The target is ubiquitinyl hydrolase 1 from Trichostrongylidae.

Target sequence: MIPKECVYENPTDLLETYSDIRLIRRDGNCFYRAVLVAQIELMLNDREECARFEQISRGWQDRLIKLGYPDFTTTDFCEVFYKWMTPIWTHQADRKKIFEDLNDDGEANYLIIFLRLITAGFLKEHSEEYAPFIEDSSLADYCTTEIESMWKDADHLAVTGLVNAIGQSIRVQYMDQNAAPNGGLYYDFPPDRTEAPRITLLYRPGHYDLVYRR

Starting minibinder sequence: NVEELVRRAREIRGLIPPDDRKKIEDNVRNGERVDVPFEAFALYLQYIALLYKIEDEIERQLKRRQ

Modelled complex:
């Protein structure tokens, strides 16, 4: 089941850095699911982060409609997301129930749709910057097929889009068999920050899992 | 040789706490989301790497006999 190119003979360096790993379902949503879980964990422990994320999330409904997304459908996905998050944002969440509900694919998948929509939304708002990176289609077609479609793996552009859409910093830790874009063992989104990102994902070809620093 | 690789693979597998190994195998088999210590996951990857080396060595020996 684990592909040969995804195994790591001596992960000692990573052992010194990370204490725990949350293995995410391998279903094409893993990046979005990992970020969702990590963002929720941050909000449960940080009221300032709650307020920040609520503000940016609630701002996306009007931004998506302005971009031309259908009003009725967009409003429905946004309202589902906001309703689900409200116990967290009002500091009344039961931690056990929240993580039990995140394990329910029916609920989690609706939250993932919202994350995919705002990822596409951010890229479309900045189309002059991102369209040149797309080789064989328009930005709109790319967003439809690669971002907004469930079960589609996130590529570098999708990671960039989501990070910026939610205003969060994320580290992607690579295994030795995979080169980071900058030739190192990890790549930060956005790059060139002085502080380490608060969310770290372990990348293997076709998959993301959530890792925790010691 | 194959015998030494098998011995080493069994040794590594034995270092993985049984509950953690089961969780990792459930994730691999059916996608169940699980949390484990990173060390348990790292040992599991080493174990799988050894299984691939065993497979490669058996395959190499079979080619030599052909």
């Amino acid at each position: 089941m684990i592909p040969k190119e995804c195994v790591y003979e001596n992960p000692t360096d990573l052992l010194e850095t990370y204490s725990d790993i949350r293995l995410i379902r391998r279903d094409g949503n893993c990046f979005y699911r990992a970020v969702l879980v990590a963002q929720i964990e941050l909000m449960l422990n940080d009221r300032e982060e709650c307020a920040r994320f609520e503000q940016i999330s609630r701002g996306w409904q009007d931004r998506l409609i302005k971009l031309g997304y259908p009003d009725f459908t967009t409003t429905d996905f946004c309202e589902v997301f906001y309703k689900w998050m409200t116990p967290i944002w009002t500091h009344q969440a039961d931690r056990k129930k929240i993580f039990e509900d995140l394990n329910d694919d029916g609920e989690a998948n609706y939250l993932i749709i919202f994350l995919r929509l705002i990822t596409a939304g951010f890229l479309k708002e900045h189309s002059e910057e991102y369209a040149p990176f797309i080789e064989d289609s328009s930005l709109a077609d790319y967003c439809t097929t690669e971002i907004e479609s469930m079960w589609k793996d996130a590529d570098h552009l999708a990671v960039t889009g989501l990070v910026n859409a939610i205003g969060q910093s994320i580290r992607v830790q690579y295994m030795d068999q995979n080169a980071a874009p900058n030739g190192g063992l990890y790549y930060d989104f956005p790059p060139d920050r002085t502080e380490a990102p608060r969310i770290t994902l372990l990348y293997r070809p076709g998959h993301y899992d959530l890792v925790y620093r010691r | 040789n194959v015998e030494e690789l098998v011995r080493r693979a069994r040794e590594i597998r034995g270092l993985i706490p049984p509950d953690d190994r089961k969780k990792i195998e459930d994730n691999v088999r059916n996608g169940e989301r699980v949390d484990v210590p990173f060390e348990a996951f790292a040992l599991y990857l080493q174990y799988i790497a050894l299984l691939y080396k065993i497979e490669d060595e058996i395959e190499r020996q079979l080619k030599r006999r052909q």

All structures and outcomes here are inferred from computer predictions, not measured.

What happens with asparagine in place of both the binder's Glu32, in a loop, and Leu43, in its third helix?

Prediction: Binding is computed to be stronger, and this design becomes the incumbent. The starting binder has no reliably modelled position on the target, but this one does. Asn32 only grazes the target's Leu23 and Asn43 makes no consistent contact, so the contacts don't explain the gain.

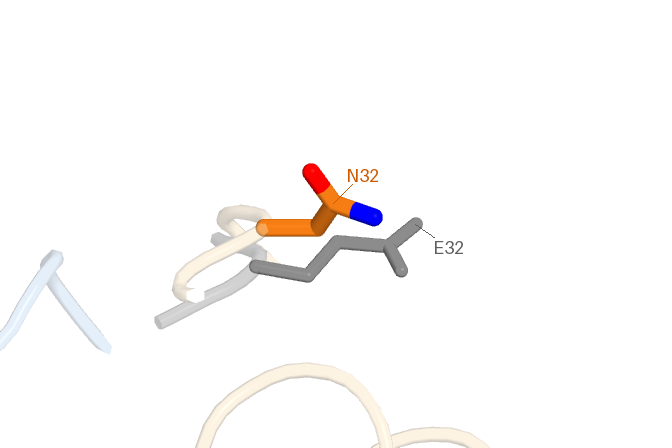
Asparagine in place of Glu32, with no target residue near enough to draw; close-ups show old side chains in gray, new ones in orange and target residues in blue. Here and below, any dashes link polar atoms that lie close in one sampled model; the discussion ignores those that don't recur across predictions.

How does the binder fare with asparagine in place of Val36, in its strand, and lysine in place of Asp56, in the third helix?

Prediction: It is expected to be a much weaker binder, with no dependable placement. Val36 made a backbone hydrogen bond with the target's Ile21, and Asp56 a salt bridge with the target's Lys4. Asparagine suits strands less well than valine, and lysine could repel Lys4, so either swap might be responsible.

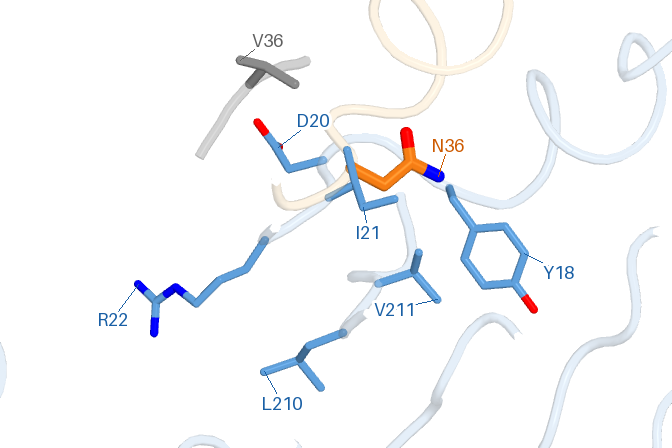
Asparagine in place of Val36, laid onto the incumbent's pose, near the target's Asp20, Ile21 and Arg22.

What about histidine in place of Asn27, in the second helix, and tyrosine in place of Gln46, in the third?

Prediction: Computed affinity increases, and both swaps join the incumbent. Asn27 rested against the target's Leu23, while histidine's ring also reaches Ile24. Tyr46 lies against the target's Glu9, giving up glutamine's hydrogen bond to that backbone and its contact with Pro11. Elsewhere, the binder's Phe41 gains contact with the target's Arg204, and Tyr52 with Val7. Broader packing may help, though neither swap can be credited alone.

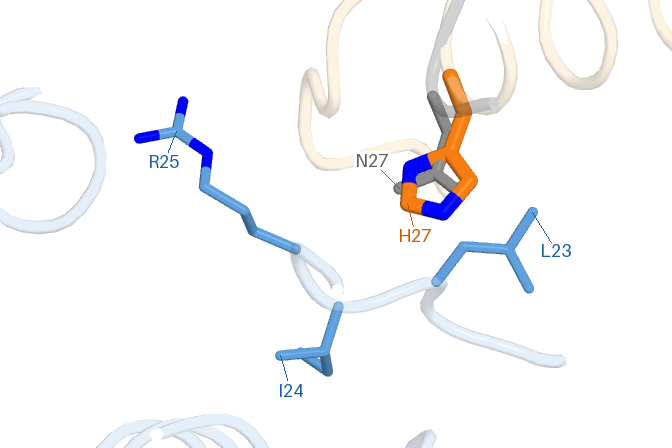
Histidine in place of Asn27, beside the target's Leu23, Ile24 and Arg25.

What follows from leucine in place of Ala42 and alanine in place of Leu45, both in the third helix?

Prediction: The pair is computed to be unfavorable. Leu42 packs against the target's Leu15, which alanine only brushed, but Ala45 keeps little of leucine's contact with the target's Ile2. The binder's Val28 and Tyr44 also lose Ile2, and Ile48 loses Val7. Looser packing on the target's N-terminal stretch may outweigh the gains, which include Phe38 against the target's Ser19.

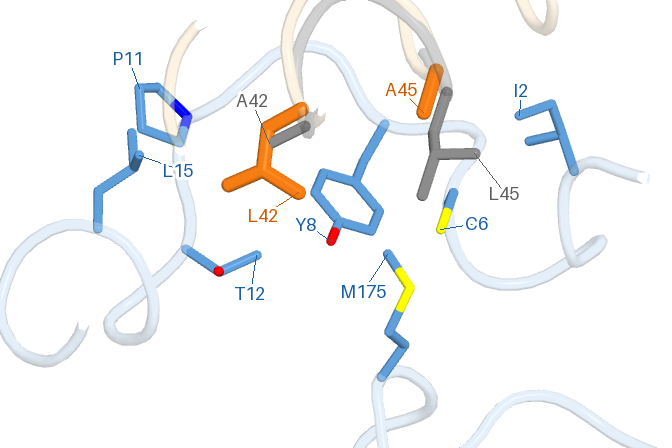
Alanine in place of Leu45 and leucine in place of Ala42, near the target's Ile2, Pro11 and Leu15.

And glutamate in place of Asp35, in the strand, with leucine in place of Phe38, in the third helix?

Prediction: Modelled binding is weaker. Glu35 keeps aspartate's salt bridge to the target's Arg22 but loses the packing against it, and the longer side chain brings negative charge near the target's Asp20, which may repel it. Leu38 retains phenylalanine's contacts with the target's Leu14, Leu15, Tyr18, Asp20 and Ile21, but misses Val211. The binder's Tyr52 also leaves the target's Pro3.

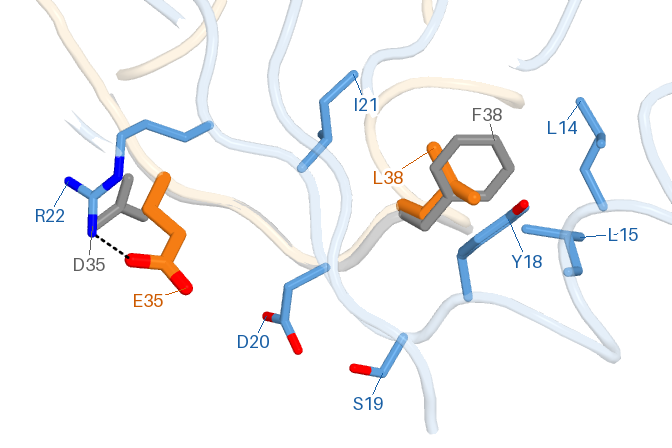
Leucine in place of Phe38 and glutamate in place of Asp35, near the target's Leu14, Tyr18, Asp20 and Arg22.

What does methionine do in place of His27?

Prediction: Computed affinity decreases sharply, and the binder has no settled position. Histidine lay against the target's Leu23 and Ile24. Methionine is greasy enough for such neighbors, so the site may prefer a compact, polar side chain, as both histidine and the earlier asparagine are.

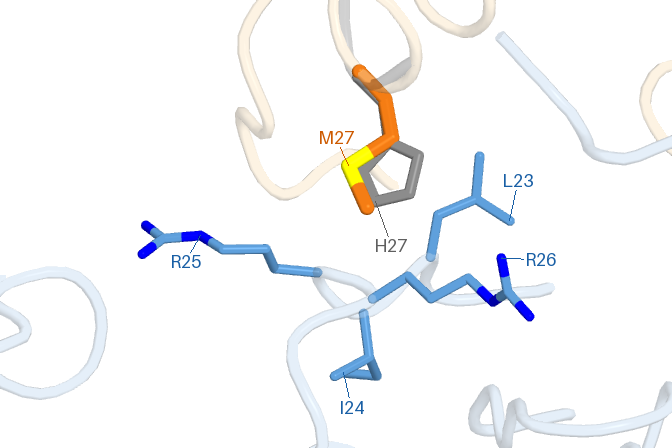
Methionine in place of His27, beside the target's Leu23, Ile24 and Arg25.

What is the effect of valine in place of Asp56?

Prediction: This swap is computed to be strongly unfavorable, leaving the placement uncertain. Valine cannot make aspartate's salt bridge to the target's Lys4, and its branched side chain fits helices poorly. Either could matter in this incumbent, so the result doesn't establish that the bridge is essential.

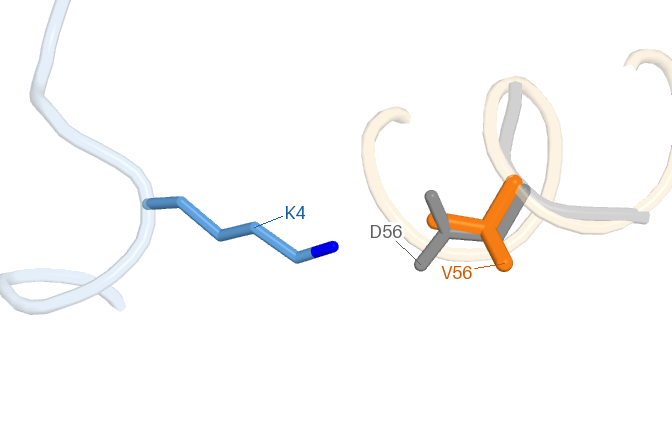
Valine in place of Asp56, laid onto the incumbent's pose, near the target's Lys4.

How about leucine in place of Glu39 and methionine in place of Ala49, both in the third helix?

Prediction: Modelled binding is greatly reduced, with no reliable pose. Glu39 packed against the target's Leu15, and Ala49 against its Val7. An alanine already touching the target may leave no room for methionine, though the leucine could also be at fault.

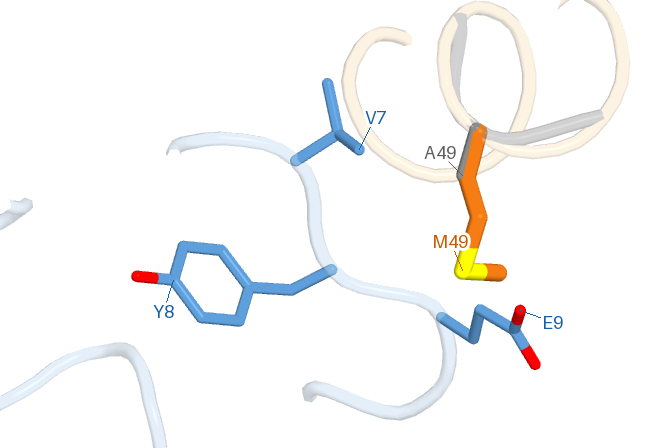
Methionine in place of Ala49, laid onto the incumbent's pose, near the target's Val7, Tyr8 and Glu9.

What comes of lysine in place of Arg33, in a loop, and tyrosine in place of Phe38?

Prediction: Expected binding is far weaker, and no convincing complex emerges. Arg33 hydrogen-bonded to the target's Asn103 and the backbone of Phe99, while lying near the like charge of Arg22. Lysine keeps that charge with less capacity for hydrogen bonding. Tyrosine adds a hydroxyl to the largely hydrophobic site around the target's Leu14, Ile21 and Val211. Either could be costly.

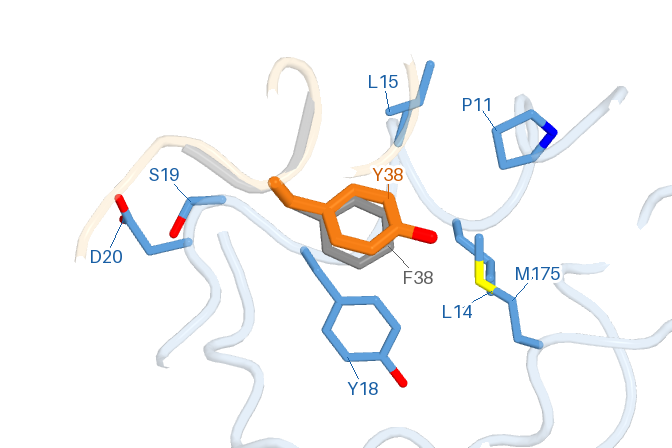
Tyrosine in place of Phe38, laid onto the incumbent's pose, near the target's Leu14, Leu15 and Tyr18.

What if the only swap is leucine in place of Phe38?

Prediction: Computed binding is essentially unchanged, so phenylalanine stays. Leucine keeps most of the packing and the backbone hydrogen bond to the target's Ser19, losing Val211. The binder's Arg33 gains the target's Val37, while Tyr52 again loses Pro3. An aromatic ring seems optional here, which points to Glu35 as the likelier problem in the earlier pair.

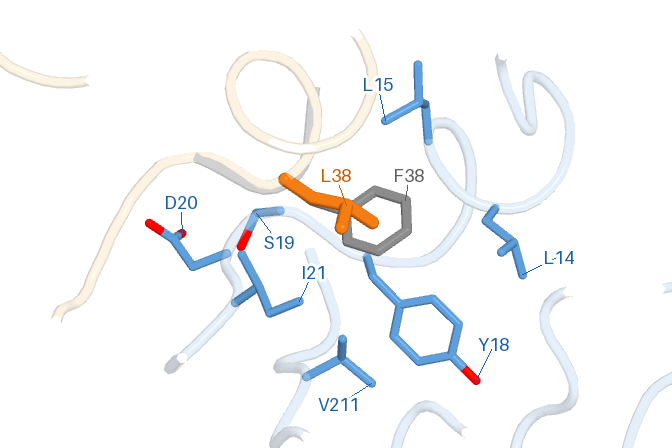
Leucine in place of Phe38, among the target's Leu14, Leu15, Tyr18, Ile21 and Val211.

And histidine in place of Phe38, together with methionine in place of Ala49?

Prediction: Modelled affinity decreases steeply, and the binder cannot be placed with confidence. Histidine brings polar atoms to phenylalanine's hydrophobic site, and methionine may crowd the target's Val7. Both designs carrying Met49 lose their pose, but it never appears alone.

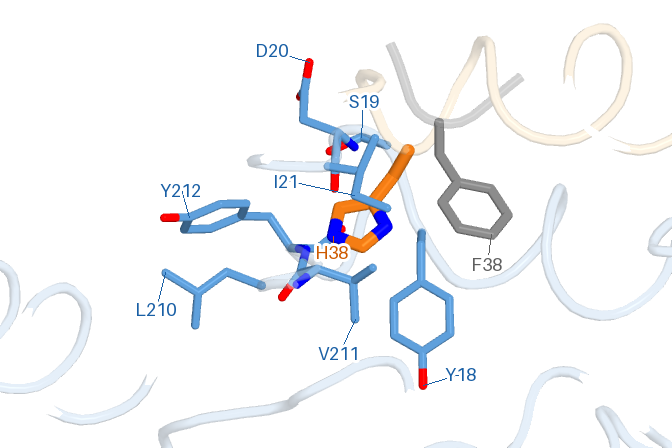
Histidine in place of Phe38, laid onto the incumbent's pose, near the target's Tyr18, Ile21 and Val211.

What happens with methionine in place of Arg33?

Prediction: Computed binding is greatly improved, making this the incumbent. Methionine keeps contact with the target's Ile24, adds packing against Val37, Leu102 and Asn103, and hydrogen-bonds to Asn103 through its backbone. Arginine's bond to Phe99 goes, as does the binder's Phe41 contact with the target's Arg204. The likely benefit is a neutral side chain that fits a hydrophobic patch and ends the repulsion with the target's Arg22.

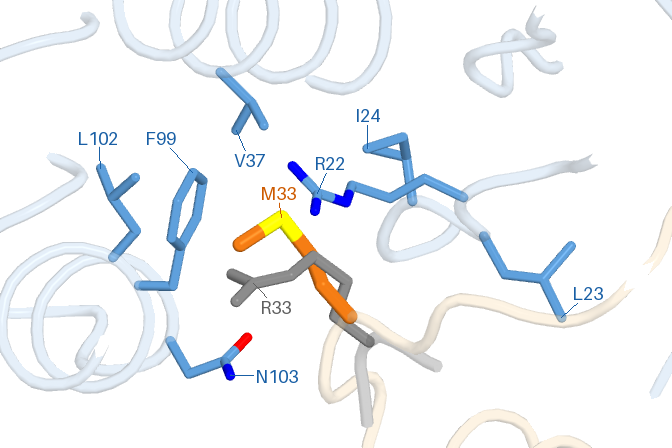
Methionine in place of Arg33, among the target's Arg22, Ile24, Val37, Leu102 and Asn103.

How does lysine fare in place of the binder's Leu15, in the first helix?

Prediction: Expected affinity holds about level, and the incumbent stays. Neither side chain touches the target consistently, which probably explains the tolerance.

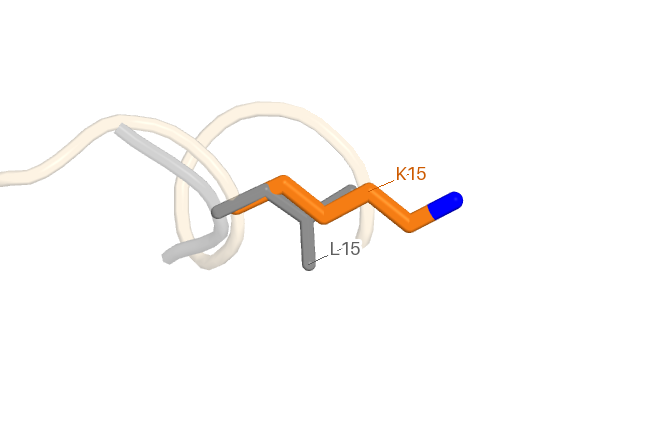
Lysine in place of the binder's Leu15, with no target residue near enough to draw.

What about leucine in place of the binder's Ile24, in the second helix, and proline in place of Asp56?

Prediction: Modelled binding is about the same, and neither swap is kept. Leucine only skims the target's Leu23, where isoleucine packed, and proline forfeits the Lys4 salt bridge. The binder's Phe41 gains the target's Leu202 and Arg204, perhaps compensating.

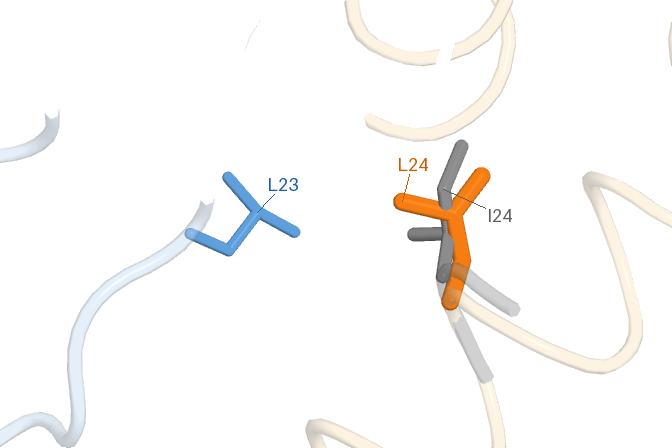
Leucine in place of the binder's Ile24, beside the target's Leu23.

What follows from serine in place of Tyr46 and phenylalanine in place of Asp56?

Prediction: The pair is computed to be roughly neutral and is not carried forward. In the incumbent, Tyr46 only brushes the target's Tyr8, and serine lightly touches Tyr8 and Glu9. Phe56 makes no lasting contact. The Lys4 salt bridge again looks dispensable, possibly because Met33 now helps anchor the binder.

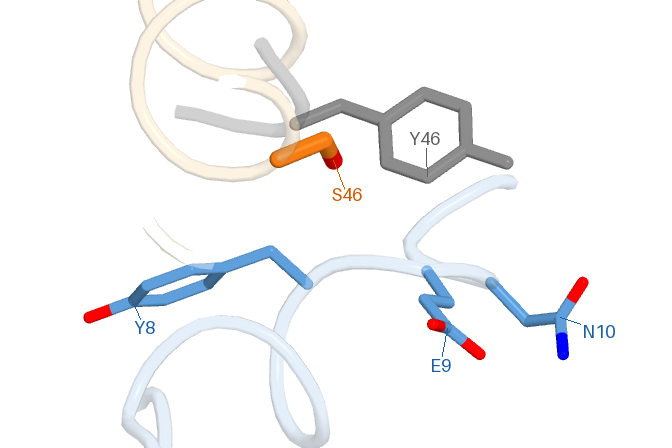
Serine in place of Tyr46, near the target's Tyr8, Glu9 and Asn10.

The best design overall carries His27, Asn32, Met33, Asn43 and Tyr46. It has a confidently modelled interface and is expected to be a much stronger binder than the start.

Final sequence: NVEELVRRAREIRGLIPPDDRKKIEDHVRNGNMVDVPFEAFANYLYYIALLYKIEDEIERQLKRRQ

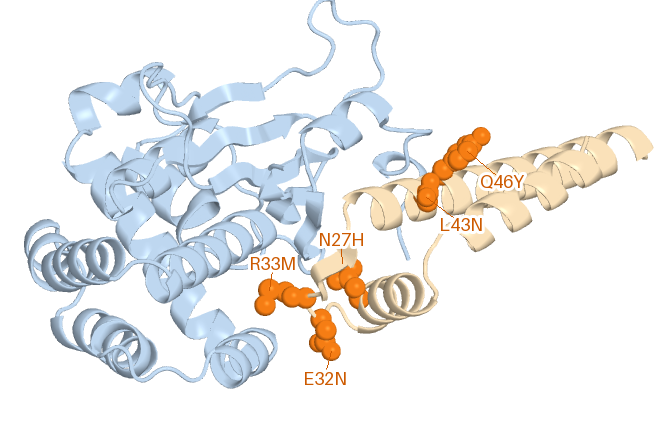
The final complex, with the target in pale blue, the binder in pale orange and side chains that differ from the start as orange spheres.

The predictions favor a binder that pairs backbones with the target's strand, through Val34 to Leu23, Val36 to Ile21 and Phe38 to Ser19, with hydrophobic anchors on either side. Binder position 33 does best with methionine against the target's Ile24, Val37 and Leu102. Position 38 takes phenylalanine or leucine against the target's Leu14, Leu15 and Ile21.

Around these, the predictions favor histidine at binder position 27, short aspartate at 35 for the target's Arg22, and preserved packing on the target's N-terminal stretch. Asp56 appears replaceable once Met33 is present. They disfavor methionine at 27, positive charge at 33 and probably glutamate at 35. Asparagine at 36, polar rings at 38, alanine at 45 and bulk at 49 also look risky, though each is seen only alongside another swap.